# Minibinder variants against a potassium uptake protein

The target was a potassium uptake protein from Actinomycetes, possibly a single domain of it. Its site was mostly helical, mixing hydrophobic side chains with polar and charged ones.

Target sequence: MRVVVAGAGNVGRSVARELLDNGHKVLLIEQLYRRYEPHTVPGADWLLADACELSAMEGAGIETADVLIAATGDDKSNLVVGLLAKSEFGVPRVVARINDIRNQWLFGQDWGIDVAVSTPGSLVAGIEGAIDVGHLVRLMTLRGAASS

Starting minibinder, 93 residues: NRYKRLRGRKIVVKKKGVKEFKKKMKELLDEEDFKKFEKLLDDLLKKAKSNKDKYTMKRHDLNMFIVKMQKVIPDFDKFRDFMKLLQEAIKSQ

The predicted pose of the binder on its target:
């Protein structure tokens, strides 16, 4: 599948690596030049842009994506990115990271969010229904190692 | 081009709902931010078709209003409340 990940901080990179390990094609979009480090995820394509800008999404070819994952540290950006991906470009599955649980009620289908998740492990598990069962097995293995 | 069809989708909002939305937003925002909101809302409504009871607007124009309001309201607690009030105005029909 083709997956676009908005935000290339630690969470976005971890999600991108997991998706690449499962044979998916990944584009990382990062707004901050300091975080634009393609060598940290060499199997992914990278774009330096603000994913909240419509022209950036058009330039990234977001309409061809099977999944959009809003994985920034900013819940406002994640909501807006997810909304645009669904409502402006028709991306079939939109997954959004929630950094503050008090915002969870807002991240629903009224604004185009299909799955809302609050941790990196939960974020990968949350897209399993959009990708395949193989990601679930790998995610559970990763969480088991972290908890040991 | 399928995203052009998505952007051309219509949404209908009652004028009474917009009036109540504006009134509640005046309570939410300080005077400076409310002036910015009023201008953005006026720009949105100018693009809409209207009759005596309702506005009919493109979903695209509503989405761009939300994007612009994201920049006006940096505090996410207030932005969250803005989105709740907007949802109520849309669903009040």
């Amino acid at each position: 599948m083709r997956v676009v990940v908005a935000g290339a901080g630690n969470v976005g990179r971890s999600v991108a690596r997991e998706l690449l390990d499962n044979g998916h094609k990944v584009l990382l979009i990062e707004q901050l030049y300091r975080r634009y480090e393609p060598h940290t995820v060499p199997g992914a394509d990278w774009l330096l842009a603000d994913a909240c800008e419509l022209s950036a999404m058009e330039g990234a070819g977001i309409e061809t994506a099977d999944v959009l994952i809003a994985a920034t540290g900013d819940d406002k950006s994640n909501l807006v990115v997810g909304l645009l991906a669904k409502s402006e470009f028709g991306v079939p599955r939109v997954v959004a990271r929630i950094n503050d649980i008090r915002n969870q009620w807002l991240f629903g289908q009224d604004w185009g969010i299909d799955v809302a998740v609050s941790t990196p492990g939960s974020l990968v598990a949350g897209i399993e229904g959009a990708i395949d069962v193989g990601h679930l097995v790998r995610l559970m293995t990763l969480r088991g190692a972290a908890s040991s | 081009n399928r995203y052009k069809r998505l952007r051309g989708r219509k949404i209908v909002v009652k004028k009474k709902g917009v009036k109540e939305f504006k009134k509640k937003m005046k309570e939410l925002l300080d005077e400076e931010d409310f002036k910015k909101f009023e201008k953005l809302l006026d720009d949105l409504l100018k693009k809409a078709k209207s009759n005596k009871d309702k506005y009919t607007m493109k979903r695209h124009d509503l989405n761009m209003f939300i994007v612009k309001m994201q920049k006006v309201i940096p505090d996410f607690d207030k932005f969250r409340d803005f989105m709740k009030l907007l949802q109520e105005a849309i669903k009040s029909q």

All structures and binding outcomes here were computed, not measured. Each variant was built on the best design so far, the incumbent, and compared with it.

## 1. F79T and I90L

In binder helix 5, Phe79 rested against target Lys76 and Ile90 grazed target Trp111. Next to the incumbent, the variant was predicted to bind worse. Thr79 still reached Lys76, but Leu90 had no lasting contact, and binder Pro74 lost its backbone hydrogen bond to Lys76. Removing the ring may have loosened this region.

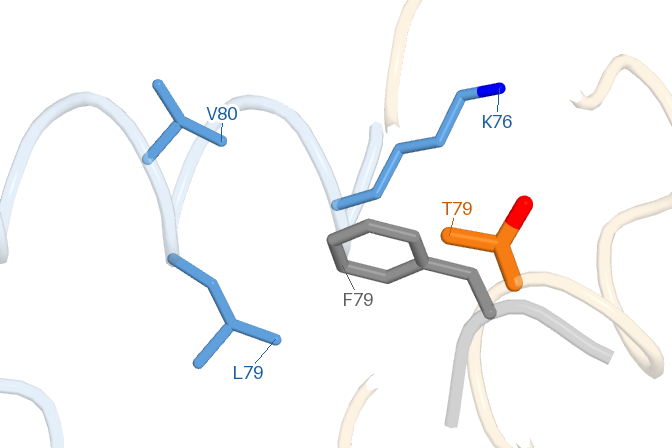
F79T beside target Lys76, Leu79 and Val80, with the old side chain gray, the new one orange and target residues blue. The close-ups each come from a single predicted structure, whose polar contacts are dashed; the discussion ignores those that don't recur across predictions.

## 2. Y3R and L6E

In binder helix 1, Tyr3 lay against target Glu63, Glu88 and Phe89, while Leu6 skimmed the stretch around target Ser87. With these replacements, predicted binding went up, and the variant became the incumbent. Arg3 formed a salt bridge with target Glu58, hydrogen-bonded to the Glu88 backbone and kept the Phe89 contact. Glu6 settled against Ser87 and Gly90. A positive charge plausibly suited this acidic patch, though neither replacement was tested alone.

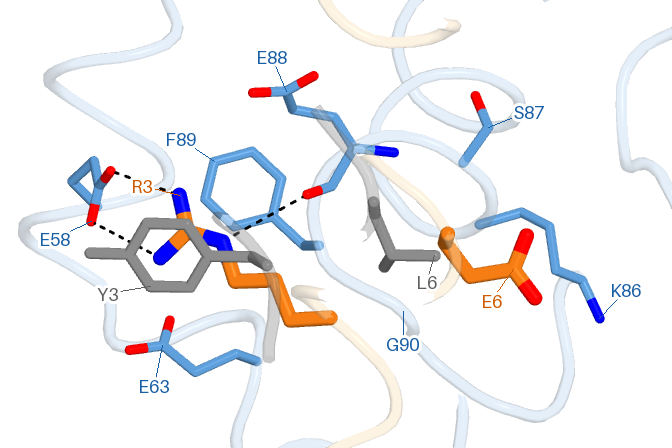
Y3R and L6E with target Glu58, Glu63 and Lys86 through Gly90.

## 3. E6M and R59Q

Binder Glu6 touched target Ser87 and Gly90, and Arg59, in helix 4, touched Ser87 and Trp111. The pair was predicted to reduce affinity. Met6 met target Lys86 and made a backbone hydrogen bond with Ser87, but Gln59 missed Trp111, and binder Arg3 lost its bond to the Glu88 backbone. Those losses may have outweighed the gains.

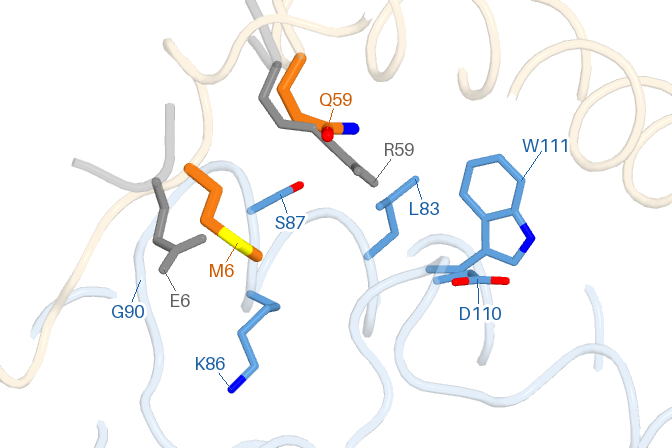
E6M and R59Q near target Lys86, Ser87, Gly90 and Trp111.

## 4. N63Y and F76Y

Binder Asn63, in helix 4, touched target Leu84 and hydrogen-bonded to Ser87 and Glu88. Phe76, in helix 5, lay against target Asp75, Lys76 and Asn103. All told, the modelled variant bound far more weakly. Tyr76 kept its neighbors and added a hydrogen bond to Asn103. Tyr63 traded the Ser87 and Glu88 bonds for one to the target Asp110 backbone, and binder Arg59 lost its hold on Ser87 and Trp111. The large ring at 63 probably disrupted a compact polar arrangement.

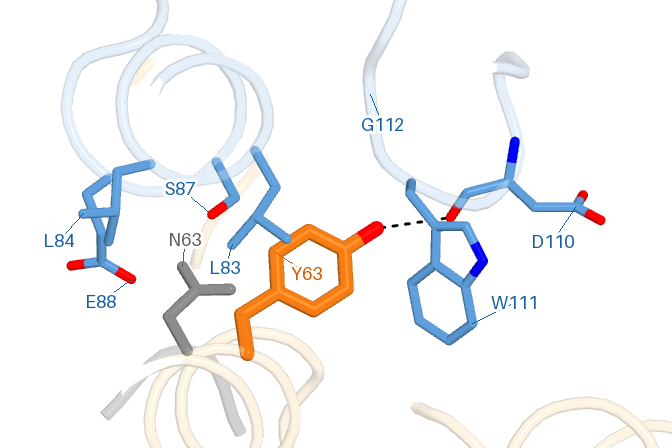
N63Y among target Leu83, Leu84, Ser87, Glu88, Asp110 and Trp111.

## 5. P74Q and F79L

Binder Pro74, in the loop before helix 5, made a backbone hydrogen bond to target Lys76, and Phe79 covered target Lys76 and Val80. Against the incumbent, predicted binding was far worse. Gln74 made no persistent contact, and Leu79 fell short of Val80. A more flexible loop and a smaller hydrophobic side chain could both have contributed.

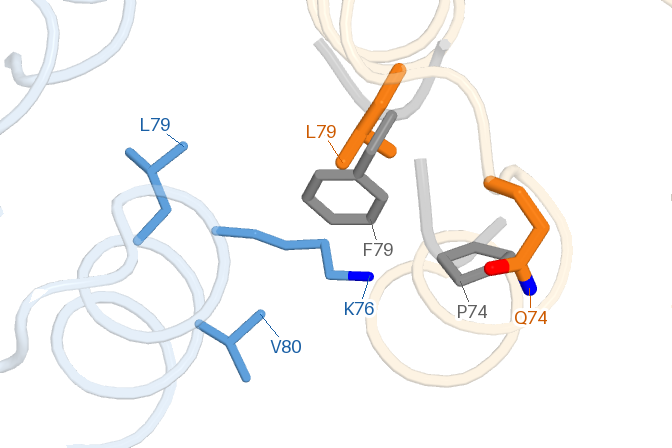
P74Q and F79L beside target Lys76, Leu79 and Val80.

## 6. F79N and Q87E

Binder Phe79 sat on target Lys76 and Val80. Farther along helix 5, Gln87 hydrogen-bonded to target Asp110 and touched Trp111. Once both were replaced, computed binding dropped sharply. Asn79 retained only Lys76, and Glu87 placed a negative charge near Asp110. Repulsion and lost hydrophobic packing were both likely costs.

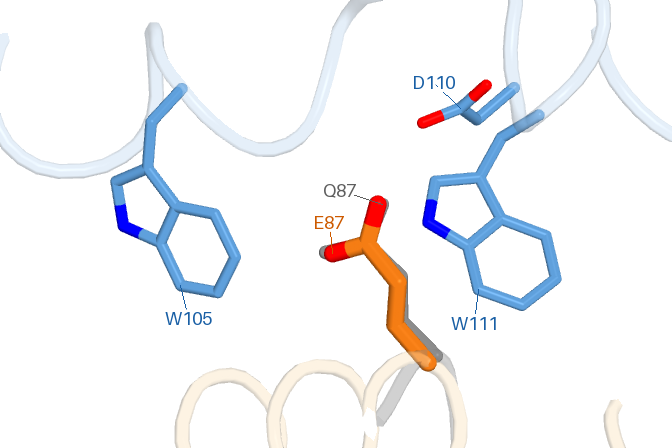
Q87E near target Trp105, Asp110 and Trp111.

## 7. K24A and K71R

Binder Lys24, in helix 2, had no regular target contact, while Lys71, in helix 4, formed a salt bridge with target Glu53. The replacements were predicted to roughly preserve affinity, and the incumbent stayed. Ala24 remained off the interface and Arg71 kept the bridge, suggesting that either positive side chain could serve.

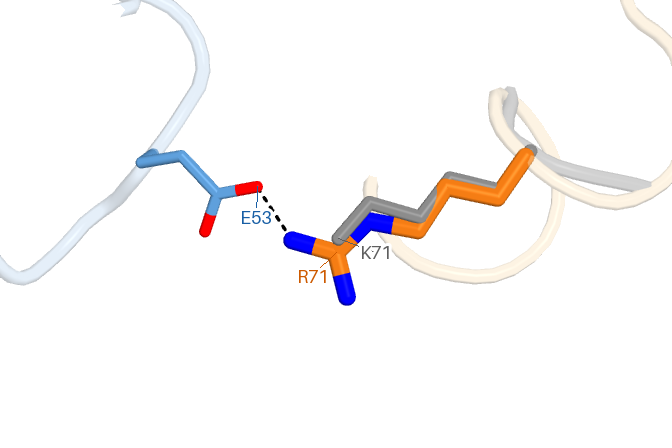
K71R opposite target Glu53.

## 8. I73T and P74I

Binder loop residues Ile73 and Pro74 both hydrogen-bonded to target Lys76 through their backbones. Overall, the variant was expected to bind more weakly. Both bonds survived, so local contacts did not explain the result. Losing proline's rigidity may have mattered, as may the distant loss of the bridge between binder Arg3 and target Glu58.

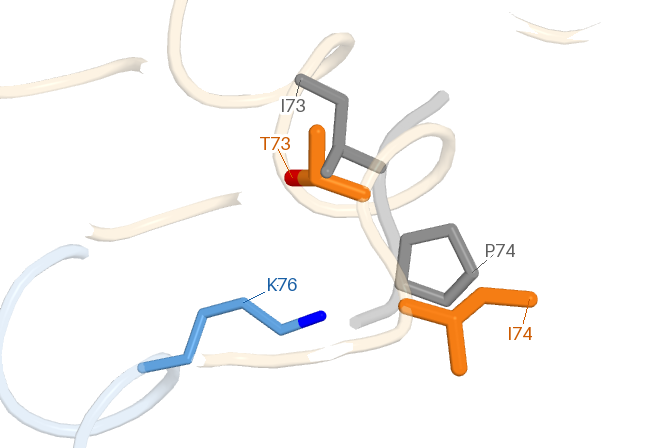
I73T and P74I beside target Lys76.

## 9. R2W and R3I

In helix 1, binder Arg2 lay on target Gly90 and Pro92, while Arg3 engaged target Glu58, Glu88 and Phe89. Relative to the incumbent, the variant bound worse in the prediction. Trp2 kept only Gly90 and Ile3 only Phe89. Hydrophobic side chains could not reproduce Arg3's salt bridge and hydrogen bond, a likely source of the decline.

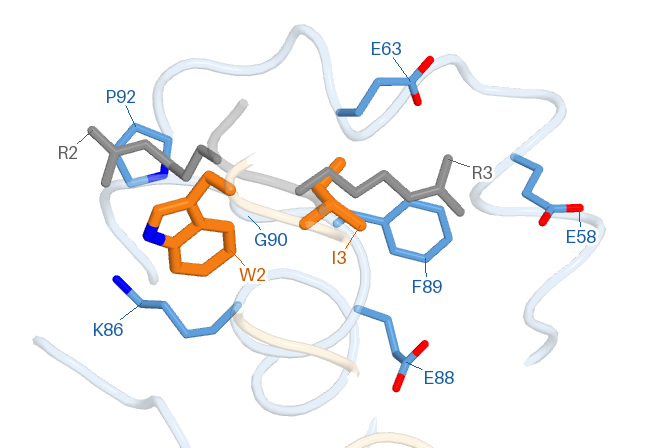
R2W and R3I near target Glu58, Glu88, Phe89, Gly90 and Pro92.

## 10. I66F and K91R

Binder Ile66, in helix 4, touched target Trp111, and Lys91, in helix 5, paired with target Asp110. With these replacements, modelled binding held about level, leaving the incumbent in place. Arg91 kept the salt bridge, and Phe66 additionally reached target Val80 and Leu83. Binder Arg59 and Gln87 came away from Trp111, perhaps offsetting that extra packing.

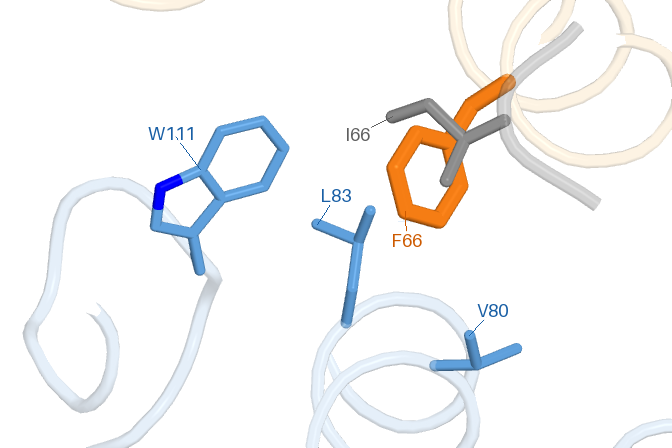
I66F among target Val80, Leu83 and Trp111.

## 11. E6L and R7K

Binder Glu6 rested on target Ser87 and Gly90, and neighboring Arg7 formed a salt bridge with target Glu88. The pair was predicted to leave affinity about unchanged and was not carried forward. Leu6 lay against Glu88 and Phe89, while Lys7 had no sustained contact. Either the new packing compensated, or Glu6 and the Arg7 bridge contributed little.

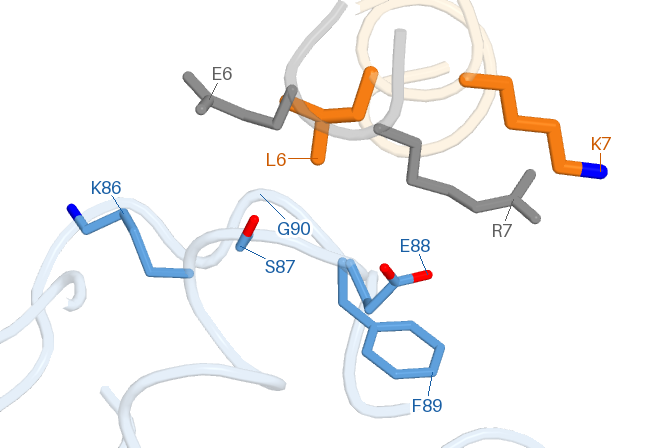
E6L and R7K along target Lys86 through Gly90.

## 12. R59Y and F79L

Binder Arg59 leaned on target Ser87 and Trp111, and Phe79 on target Lys76 and Val80. Taken together, the replacements gave far weaker predicted binding. Tyr59 only brushed Ser87, Leu79 again missed Val80, and binder Ile73 lost its backbone bond to Lys76. Every variant lacking Phe79 had fared worse, which implicated the ring, although each carried a second replacement.

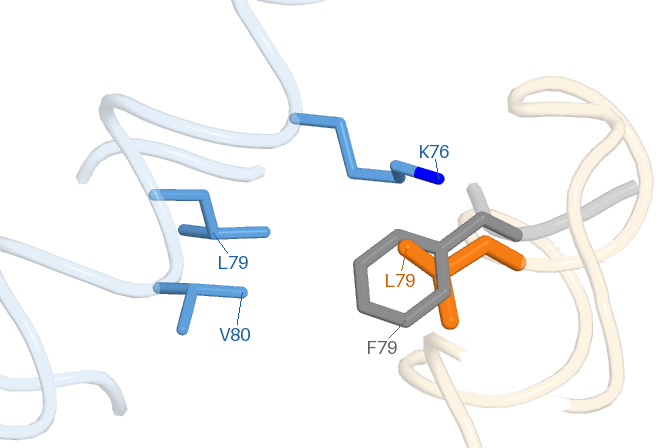
F79L beside target Lys76, Leu79 and Val80.

## 13. R3D and V67F

Binder Arg3 bridged to target Glu58 and contacted Glu88 and Phe89. Val67, in helix 4, sat against target Leu84. Beside the incumbent, the variant was computed to bind worse. Asp3 merely grazed target Gly90, Phe67 met Leu54 instead of Leu84, and binder Asn63 lost a hydrogen bond to Ser87. Reversing the charge beside target glutamates was probably unfavorable, and the added bulk may have hurt too.

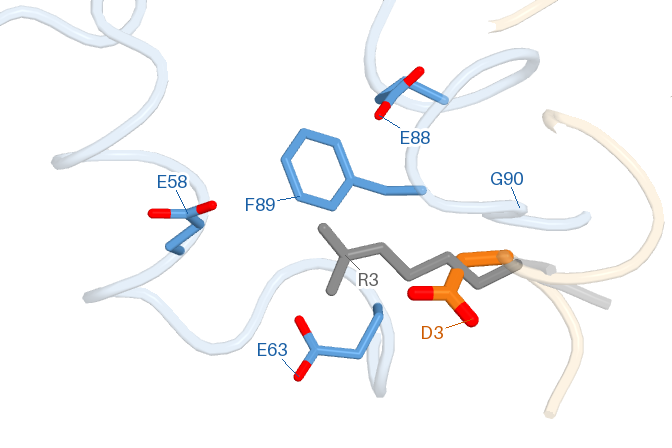
R3D near target Glu58, Glu63, Glu88, Phe89 and Gly90.

## 14. Q70Y and Q87T

Binder Gln70, in helix 4, touched target Lys76 and Val80, with a backbone hydrogen bond to Lys76. Gln87 engaged target Asp110 and Trp111. With both replaced, predicted binding rose, and the variant became the incumbent. Tyr70 kept the old contacts, reached target Cys52 and hydrogen-bonded to Ser77. Thr87 hydrogen-bonded to Trp111, against which binder Leu62 now also rested. Tyrosine seemed to suit a partly hydrophobic, partly polar surface, but the credit could not be divided.

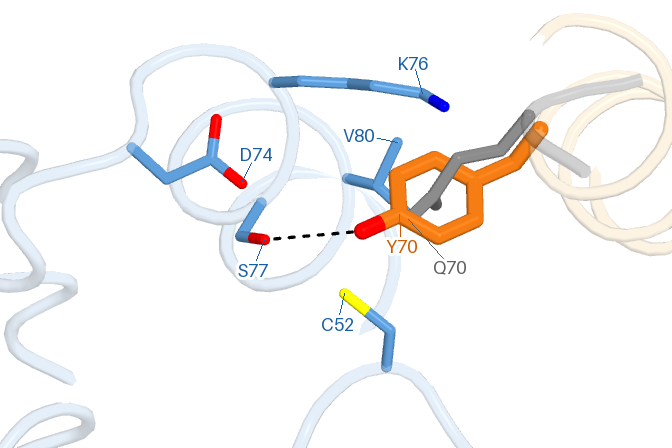
Q70Y among target Cys52, Lys76, Ser77 and Val80.

## 15. R7N and T87V

Binder Arg7 formed a salt bridge with target Glu88, and Thr87 hydrogen-bonded to target Trp111. This pair was predicted to reduce affinity greatly. Asn7 made a neutral hydrogen bond to Glu88, Val87 only touched Trp111, and binder Arg3 lost its bridge to Glu58. Because the Arg7 bridge had vanished in variant 11 without evident net cost, the missing threonine hydroxyl or the shifted helix 1 contacts seemed likelier causes.

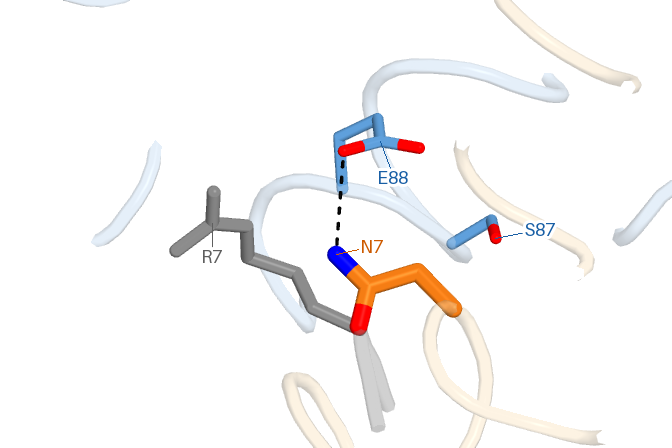
R7N beside target Ser87 and Glu88.

## The final design

Variant 14 was the best overall, carrying Y3R, L6E, Q70Y and Q87T. It was predicted to bind far better than the start, with a confidently modelled interface.

Final sequence: NRRKRERGRKIVVKKKGVKEFKKKMKELLDEEDFKKFEKLLDDLLKKAKSNKDKYTMKRHDLNMFIVKMYKVIPDFDKFRDFMKLLTEAIKSQ

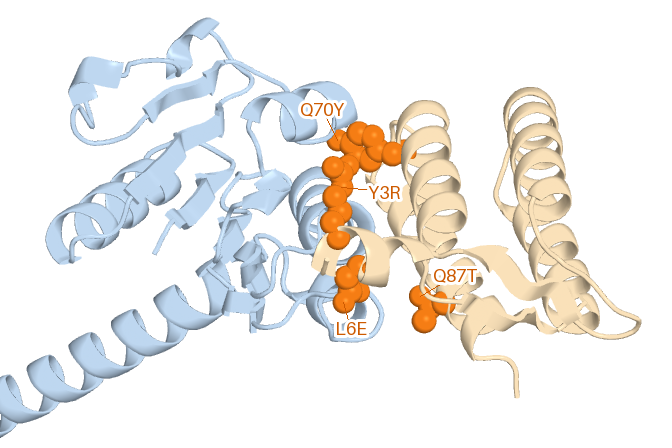
The final complex, with the target pale blue, the binder pale orange and side chains that differ from the start as orange spheres.

## What the target wanted

Since replacements came in pairs, preferences at single positions remained inferences. The predictions favored positive binder side chains opposite target acids: Arg3 at Glu58, and lysine or arginine at 71 and 91, facing Glu53 and Asp110. Small, polar binder Asn63 suited target Ser87 and Glu88.

Around target Lys76 and Val80, they favored aromatic binder residues Tyr70 and Phe79, with the Ile73–Pro74 loop supplying backbone hydrogen bonds. At target Trp111, they favored hydrophobic packing from binder Leu62, Ile66, Met83 and Leu86, alongside Arg59 and the hydrogen-bonding Thr87. Binder positions 6, 24 and 66 appeared more tolerant.

The predictions argued against acidic residues at binder positions 3 and 87, large rings at 59, 63 and 67, replacing Pro74, and shrinking Phe79.